# Side chains at a nanobody–thioesterase interface

The binder covers a surface of helices and loops on a Streptomyces protein containing a polyketide synthase thioesterase domain. Leucines, valines and aromatic residues make much of this surface hydrophobic, while arginines and acidic residues supply charged patches.

Target sequence: MTAWIHQWTPHLPAGRAAARVLCLPYVGGGADSYRPWADAMPPGVDLLAVELPGHGRRLPEPPAAGLAEIIEALTPLAARPGPPLVLFGHSMGALLAYALCRALNACAAPPAALVLSAMSPAHLVDRTAQRALAENPGALLEHVRELGASPPEVLRAPALRELVLRTMRADLGLLASFPDAATDPLPARTAVLALSGHSDRLYPPHTVAAWEPFAERWEGMRVVPGGHFFPFQDDTVPRLVAALADRRIQSPARPTRP

Starting nanobody (VHH) sequence: EVQLVESGGGVVQPGRSLRLSCAASGFDDILYILHWVRQAPGKGLEWIGNIYFDGTTKYNPSLKSLVTISRDDSTNTLYLQMNSLRAEDTAIYYCAREAILLFIFGLRPFDFDSWGKGTLVTVSS

Backbone model:
Amino acid sequence: MTAWIHQWTPHLPAGRAAARVLCLPYVGGGADSYRPWADAMPPGVDLLAVELPGHGRRLPEPPAAGLAEIIEALTPLAARPGPPLVLFGHSMGALLAYALCRALNACAAPPAALVLSAMSPAHLVDRTAQRALAENPGALLEHVRELGASPPEVLRAPALRELVLRTMRADLGLLASFPDAATDPLPARTAVLALSGHSDRLYPPHTVAAWEPFAERWEGMRVVPGGHFFPFQDDTVPRLVAALADRRIQSPARPTRP
Amino acid sequence: EVQLVESGGGVVQPGRSLRLSCAASGFDDILYILHWVRQAPGKGLEWIGNIYFDGTTKYNPSLKSLVTISRDDSTNTLYLQMNSLRAEDTAIYYCAREAILLFIFGLRPFDFDSWGKGTLVTVSS
């Protein structure tokens, strides 16, 4: 695999999965956020996760310069001929997945499905607030503590805390830079589903439901128990995504009998 | 090239102490957590504890009073000090590496991407 995409189902035979799920990270997150999802994938589903520069296994690299660099790197990888592709993005990763989905449609390689989790369309994001947060180290550290996604031992270590802040600044800047959702909706070749956390205080269900006019094939929004990080608390969301991918697989043909 | 080489195992009498070493090389230590894991005969793997590059440690609560993990940054060596050894501490002791995760939500199984070959400790009279 390339540095951009990590495979969490490495025991799949080289050459053919029957479907692929490509997951995009939330602010600060990386490919490892999705590792536990592998346990929920059926045998024919390849679970893939994006690793951005300056994140996870790519921490030594500087963060990406912006959205264009990310989409240019991912598009040819995701557009490779192969089994049906399901894109999943959570929070910032939903905006990344949407942008990638548009690029793939534009090069005749549409994903079979796009799952947008816990994020509104970009025009509803408070860009000024995100940029202001990225530029204030004290406020940024407080925000990281409130999210609860960084282990306490990481935040206590000054060198690791600086890496956290670098990653967060870059991702909040990226989050503030997404263009408004395109006025022409995603074509019907891609099924679009949204997910929302019942108790999500950052992106409540009504803001996530705002995606509907941006997809010709809107398959609805599902509200799932939990807060903003609901996809990572149990196997509810990975099972839902697995079922979506499985519906895009045709069962292996059985030999016909005379 | 990543290498983890354990040493210091052997036969030791009950009640005595033993220090194991793990020579680590081939990676940037700020980006990784080092762990001690053991496997007693006929048993599964048991996590002992870990250490971050800055010396911060965590321990298996059942072993916390019996072990100390430390590191020497100048030699990039990880240590496991074991005290008041018992027959049940007989095991193969492994040094393992895990990539550090700056942002992770929820409980996760450990994901060790590199292991040493292990060093055998036998506690017997």
């Amino acid at each position: 695999m390339t540095a951009w995409i990590h495979q969490w189902t490495p025991h799949l035979p080289a050459g053919r999965a029957a479907a692929r799920v490509l997951c995009l990270p939330y602010v600060g997150g990386g490919a490892d956020s999705y590792r536990p999802w592998a346990d929920a994938m059926p045998p024919g589903v390849d679970l893939l996760a994006v690793e951005l520069p300056g994140h996870g296994r790519r921490l030594p690299e500087p963060p990406a310069a912006g959205l264009a660099e990310i989409i240019e790197a991912l598009t040819p990888l995701a557009a490779r001929p192969g089994p049906p592709l399901v894109l999943f993005g959570h929070s910032m990763g939903a905006l990344l997945a949407y942008a990638l989905c548009r690029a793939l449609n534009a090069c005749a390689a549409p994903p079979a499905a796009l799952v947008l989790s816990a994020m509104s369309p970009a025009h509803l994001v408070d860009r000024t607030a995100q940029r202001a947060l990225a530029e204030n180290p004290g406020a940024l550290l407080e925000h990281v503590r409130e999210l609860g996604a960084s282990p306490p031992e990481v935040l206590r270590a000054p060198a690791l805390r600086e890496l956290v802040l670098r990653t967060m600044r870059a991702d909040l800047g990226l989050l503030a830079s997404f263009p408004d959702a395109a006025t022409d909706p995603l074509p019907a070749r891609t099924a679009v589903l949204a997910l929302s956390g019942h108790s999500d205080r950052l992106y409540p269900p009504h803001t996530v439901a705002a995606w509907e006019p941006f997809a010709e094939r809107w398959e609805g929004m599902r509200v799932v128990p939990g807060g903003h990080f609901f996809p990572f608390q149990d196997d509810t969301v990975p099972r839902l995504v697995a079922a979506l991918a499985d519906r895009r697989i045709q069962s292996p043909a059985r030999p016909t009998r005379p | 090239e990543v290498q983890l080489v354990e040493s210091g195992g052997g036969v030791v009498q009950p009640g005595r102490s033993l220090r194991l070493s793990c020579a680590a090389s081939g990676f940037d230590d700020i980006l990784y957590i080092l762990h001690w894991v053991r496997q007693a005969p006929g048993k599964g793997l048991e996590w002992i504890g870990n250490i971050y590059f800055d010396g911060t440690t965590k321990y298996n609560p059942s072993l916390k009073s019996l072990v100390t993990i430390s590191r020497d940054d100048s030699t990039n060596t990880l240590y496991l000090q074991m005290n008041s050894l018992r027959a049940e501490d007989t095991a193969i002791y492994y040094c393992a590496r895990e990539a550090i995760l700056l942002f992770i939500f929820g409980l996760r199984p450990f994901d060790f991407d590199s292991w040493g070959k292990g060093t055998l400790v036998t506690v017997s009279s």

All structures and binding outcomes here are computed, not measured. Numbering runs sequentially along each chain and follows no antibody scheme. Residues belong to the binder unless marked as the target's. Each mutant is built on and compared with the running best, initially the starting design.

## I30Y+F105I

After I30Y+F105I, does binding go down?

No, predicted binding rises sharply, and this mutant becomes the running best. In CDR1, Ile30 lies against target Ala159 and Leu160, whereas Tyr30 meets target Pro60. In CDR3, Ile105 keeps Phe105's contacts with target Ala149 and Phe229, adding packing and a backbone hydrogen bond with target Tyr26. The smaller side chain may seat the loop better, but neither mutation is tested alone, so neither can claim the gain.

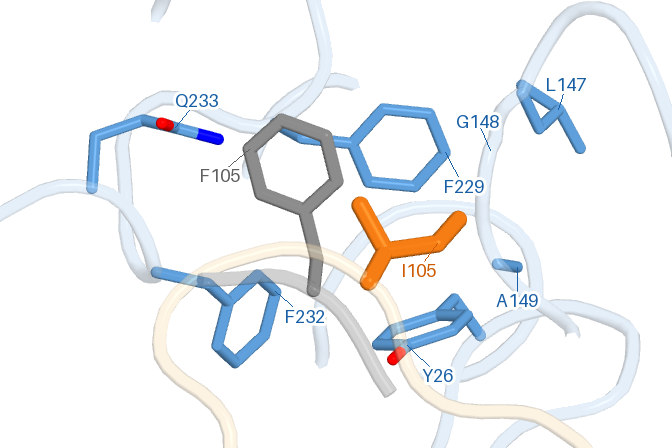
F105I near target Tyr26, Ala149 and Phe229, with the old side chain gray, the new one orange and target residues blue. Here and below, any dashes link polar atoms that lie close in one sampled model; the text follows the consensus of the predictions, so the two can differ.

## F53L

After F53L, how well does this nanobody bind?

Far less well, by prediction, so Phe53 stays. This CDR2 ring rests on target Leu160 and Leu163, and with leucine the complex cannot be modelled confidently. Hydrophobicity alone seems insufficient here, and the ring's broad face may be needed.

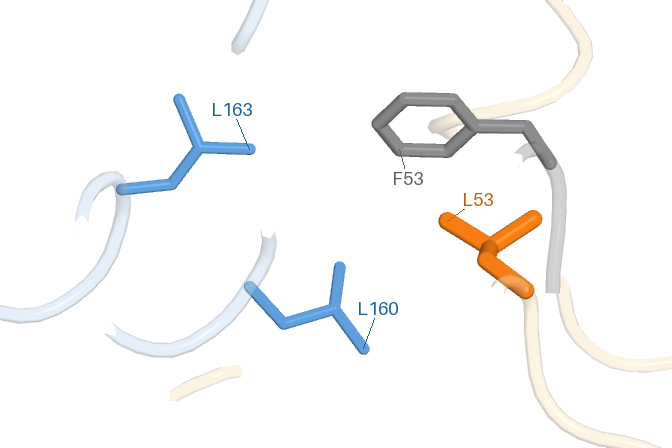
F53L beside target Leu160 and Leu163.

## D54H+L107Y

How does D54H+L107Y fare against the running best?

It is predicted to fare much worse, and both mutations are dropped. Asp54 lies against target Leu160, while His54 only grazes target Ala157. Nearby, Phe53 loses target Leu163, and Thr56 loses target Glu153 and Ala157. Neither Leu107 nor Tyr107 touches the target consistently. This suggests a disturbed CDR2, although the two mutations' effects cannot be separated.

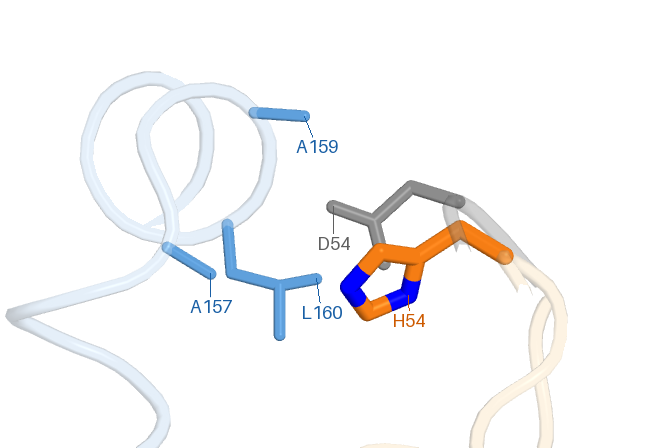
D54H with target Ala157, Ala159 and Leu160.

## F103I

What is the net effect of F103I on binding?

A net loss is predicted, so Phe103 remains. Its ring nestles among target Tyr26, Gly28, Val144, Leu147, Ala149 and Met168. Of these, Ile103 reaches only Gly28 and Met168, and Ile105 also loses its hydrogen bond to target Tyr26. A shorter, branched side chain probably underfills this hydrophobic pocket.

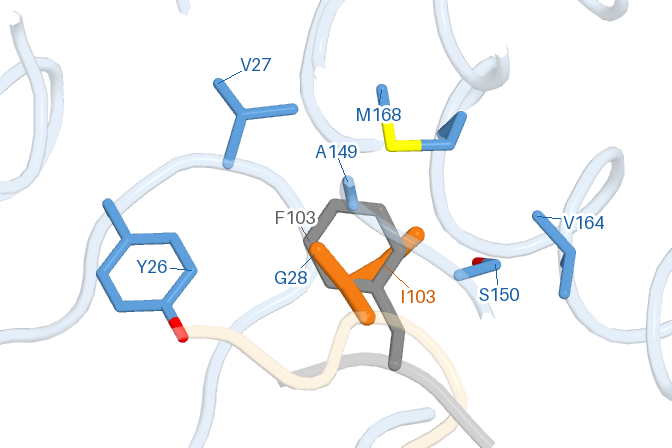
F103I amid target Tyr26, Gly28, Ala149 and Met168.

## I100T

Is it true that I100T leaves binding unaffected?

No, binding is expected to rise, and Thr100 joins the running best. Ile100 has no stable partner in the preceding design, whereas Thr100 settles against target Leu59. Threonine keeps a methyl group for packing while presenting less greasy surface, which may suit a partly exposed position.

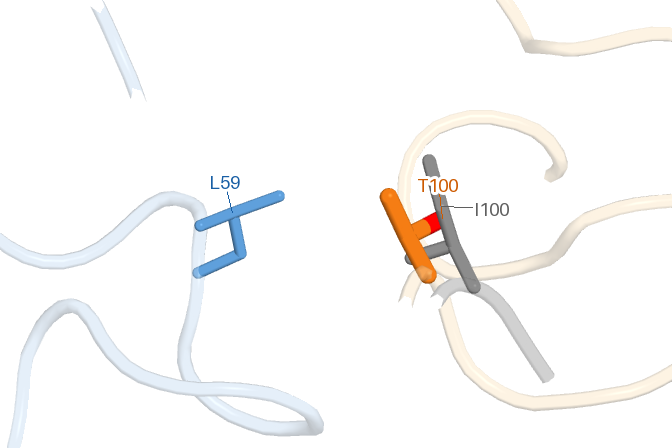
I100T next to target Leu59.

## I105S

Briefly, what does I105S do to binding?

It severely impairs predicted binding, and Ile105 is kept. Isoleucine packs against target Tyr26, Ala149 and Phe229, but serine merely brushes target Tyr26 and Ser33, without the backbone hydrogen bond. Phe103 also trades target Tyr26, Val144 and Leu147 for target Val164 and Thr167. Hydrophobic bulk at position 105 thus appears to help hold the neighbouring ring in place.

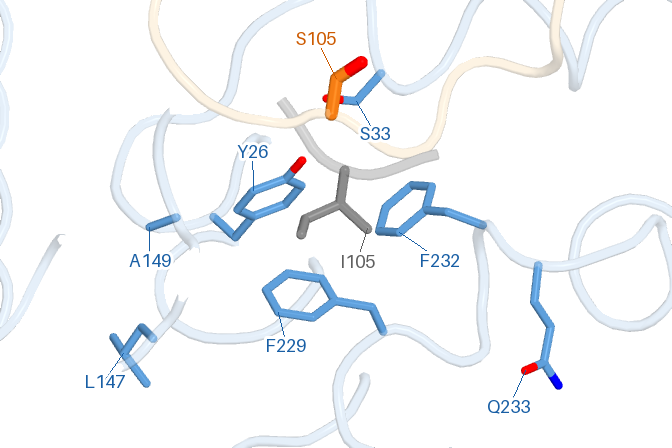
I105S with target Tyr26, Ser33, Ala149 and Phe229.

## F103L

After F103L, does binding go down?

Yes, modelled binding falls steeply, and the running best stands. Leu103 retains target Gly28, Ala149 and Met168 and picks up target Val164, but misses the ring's contacts with target Tyr26, Val144 and Leu147. Like isoleucine, leucine seems unable to match the reach of a flat ring.

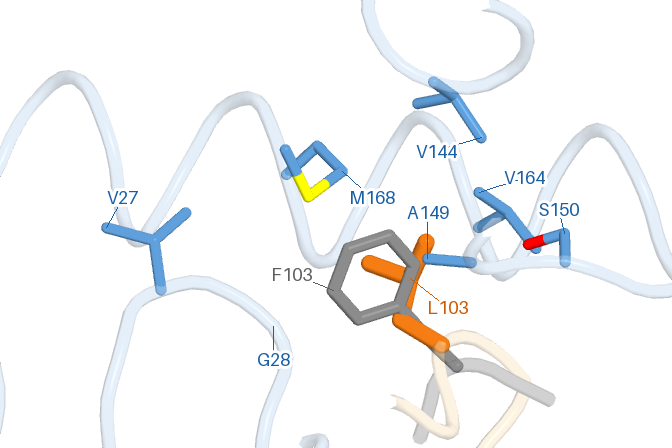
F103L among target Gly28, Val144, Ala149, Val164 and Met168.

## F103W

With F103W, how well does the nanobody bind?

Much less well than before, according to the prediction, so the mutation is discarded. Phe103 fits between target residues including Tyr26, Val144 and Met168, whereas the tryptophan mutant has no reliable placement. The larger indole may overfill the pocket, which would make size as important as aromatic character.

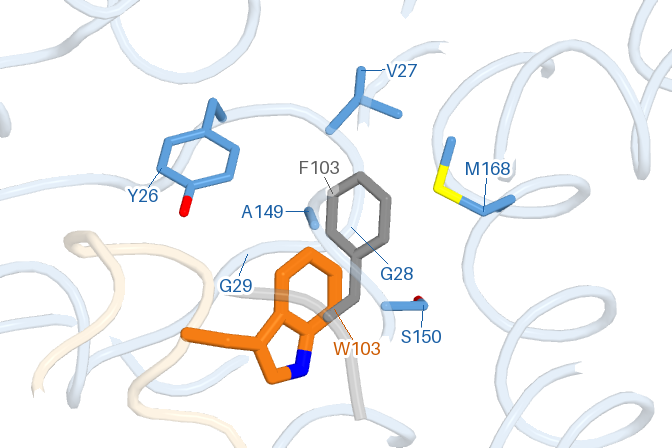
F103W overlaid on the earlier design's pose, with target Tyr26, Gly28, Ala149 and Met168.

## L107R

How does L107R compare with the running best?

It fares better in the prediction and is carried forward. Leu107 makes no lasting contact, while Arg107 leans on target Pro151. Arginine's long stem can plausibly pack against proline while its charged tip stays in water. It forms no salt bridge with the target in the model.

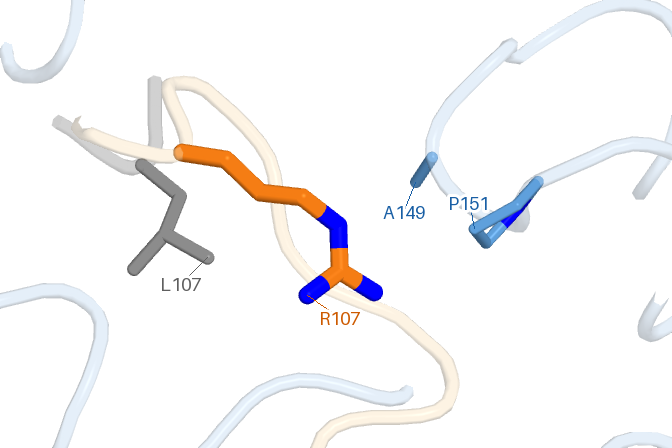
L107R near target Ala149 and Pro151.

## I105T

What net effect does I105T have on binding?

The computed effect is a large loss, so isoleucine stays. Thr105 touches target Asp32 in place of target Tyr26, Ala149 and Phe229, and the backbone hydrogen bond disappears. Phe103 changes partners just as it does with Ser105. Threonine branches like isoleucine, so branching apparently cannot make up for a smaller, more polar side chain.

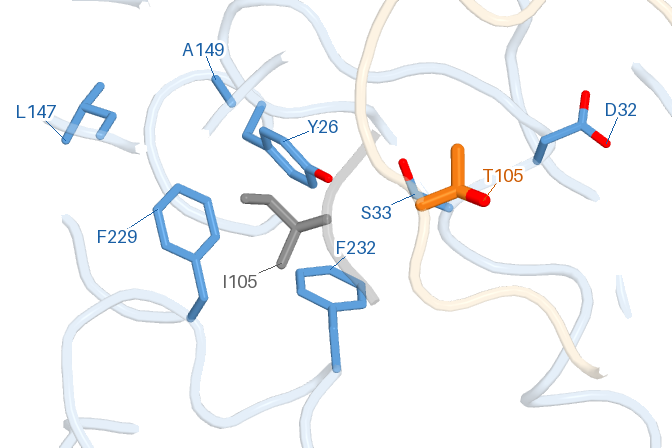
I105T with target Tyr26, Asp32, Ala149 and Phe229.

## L101F+F103D

Would L101F+F103D leave binding unaffected?

No, predicted binding drops greatly, and neither mutation is kept. In the running best, Leu101 contacts target Asp32 and Phe103 fills its pocket, but the mutant yields no trustworthy arrangement. Burying aspartate's charge among hydrophobic residues is probably costly, though the added bulk at position 101 may also contribute.

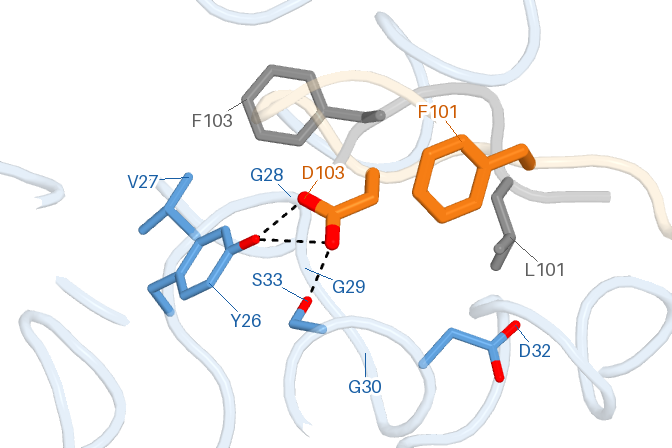
L101F+F103D with target Tyr26, Gly28, Asp32 and Ser33.

## Y52M

In short, how does Y52M affect binding?

It strongly impairs modelled binding, so Tyr52 is retained. Tyrosine hydrogen-bonds to target Glu153 and packs against target Glu153, Val154 and Leu160. Methionine keeps only the last contact, and Thr56 loses target Glu153, Ala157 and Leu160. A rigid ring tipped with a hydroxyl seems suited to this boundary between charged and hydrophobic surface.

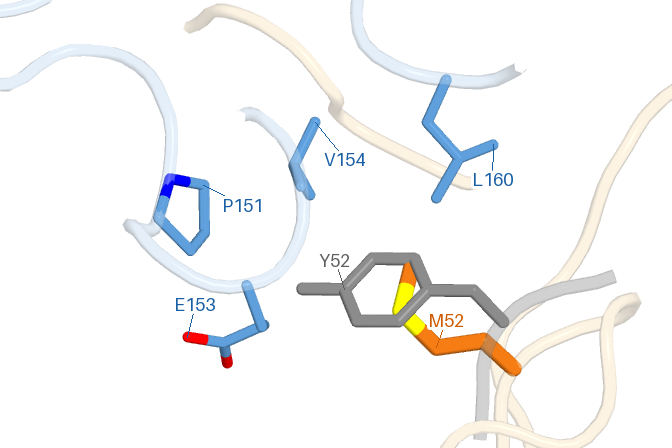
Y52M beside target Glu153, Val154 and Leu160.

## A99V

Does binding go down after A99V?

No, it is predicted to stay about level, and the running best keeps Ala99. Both alanine and valine touch target Arg57, so the extra methyl groups find no new partner. Asp113 loses salt bridges to target Arg35 and Arg57 but also escapes the like charge of target Asp32, changes that may offset each other.

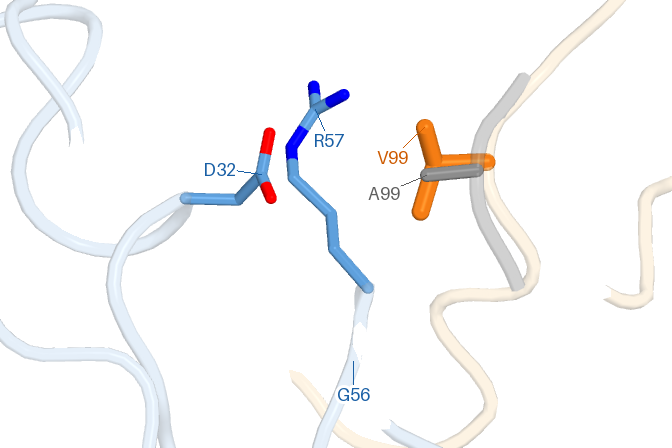
A99V near target Asp32, Gly56 and Arg57.

## I105S with Arg107 present

Now that Arg107 is in place, how well does the I105S mutant bind?

It is expected to bind far less well than the running best and is set aside. Ile105's contacts with target Tyr26, Ala149 and Phe229 vanish, and serine finds no steady replacement. Thr100 also loses target Leu59, and Phe103 loses target Val144. Arg107 apparently cannot compensate for the missing hydrophobic side chain.

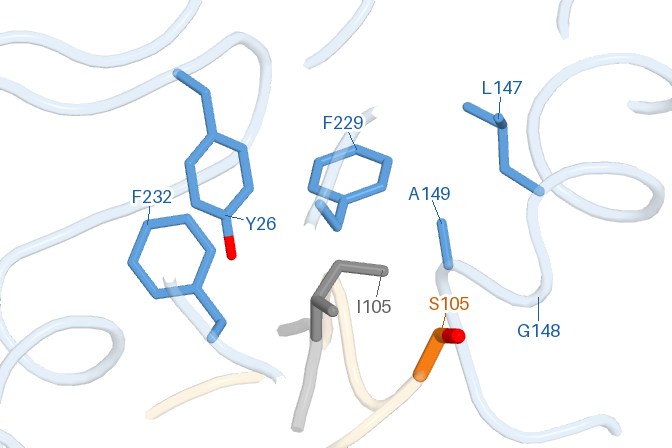
I105S amid target Tyr26, Leu147, Ala149 and Phe229.

## What this target wants from a binder

The best design overall carries I30Y+I100T+F105I+L107R. Its interface is modelled with confidence, and its predicted binding is far better than that of the start.

Final sequence: EVQLVESGGGVVQPGRSLRLSCAASGFDDYLYILHWVRQAPGKGLEWIGNIYFDGTTKYNPSLKSLVTISRDDSTNTLYLQMNSLRAEDTAIYYCAREATLLFIIGRRPFDFDSWGKGTLVTVSS

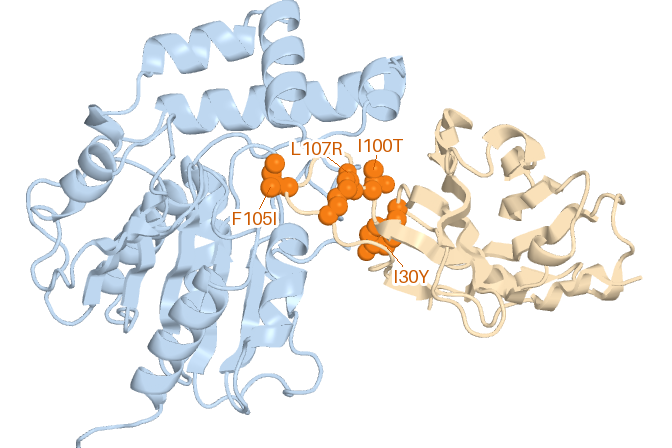
The final complex, with the target pale blue, the binder pale orange and side chains that differ from the start as orange spheres.

The predictions favor a hydrophobic core in CDR3: phenylalanine at 103 in the pocket lined by target Tyr26, Val144, Leu147 and Met168, and isoleucine at 105 against target Tyr26, Ala149 and Phe229. Leu102 and Ile104, never varied here, add backbone hydrogen bonds with target Ser150 and Ala149, respectively.

In CDR2, the predictions favor aromatic rings, with Tyr52 hydrogen-bonding to target Glu153 and Phe53 covering target Leu160 and Leu163. Around the core they prefer more polar residues that can still pack, namely threonine at 100 and arginine at 107. Position 99 accepts alanine or valine, and Tyr30's own contribution is unresolved.

They disfavor aliphatic or oversized replacements at 103, small polar residues at 105, and loss of the ring at 52 or 53. D54H+L107Y and L101F+F103D are also disfavored, though only as pairs.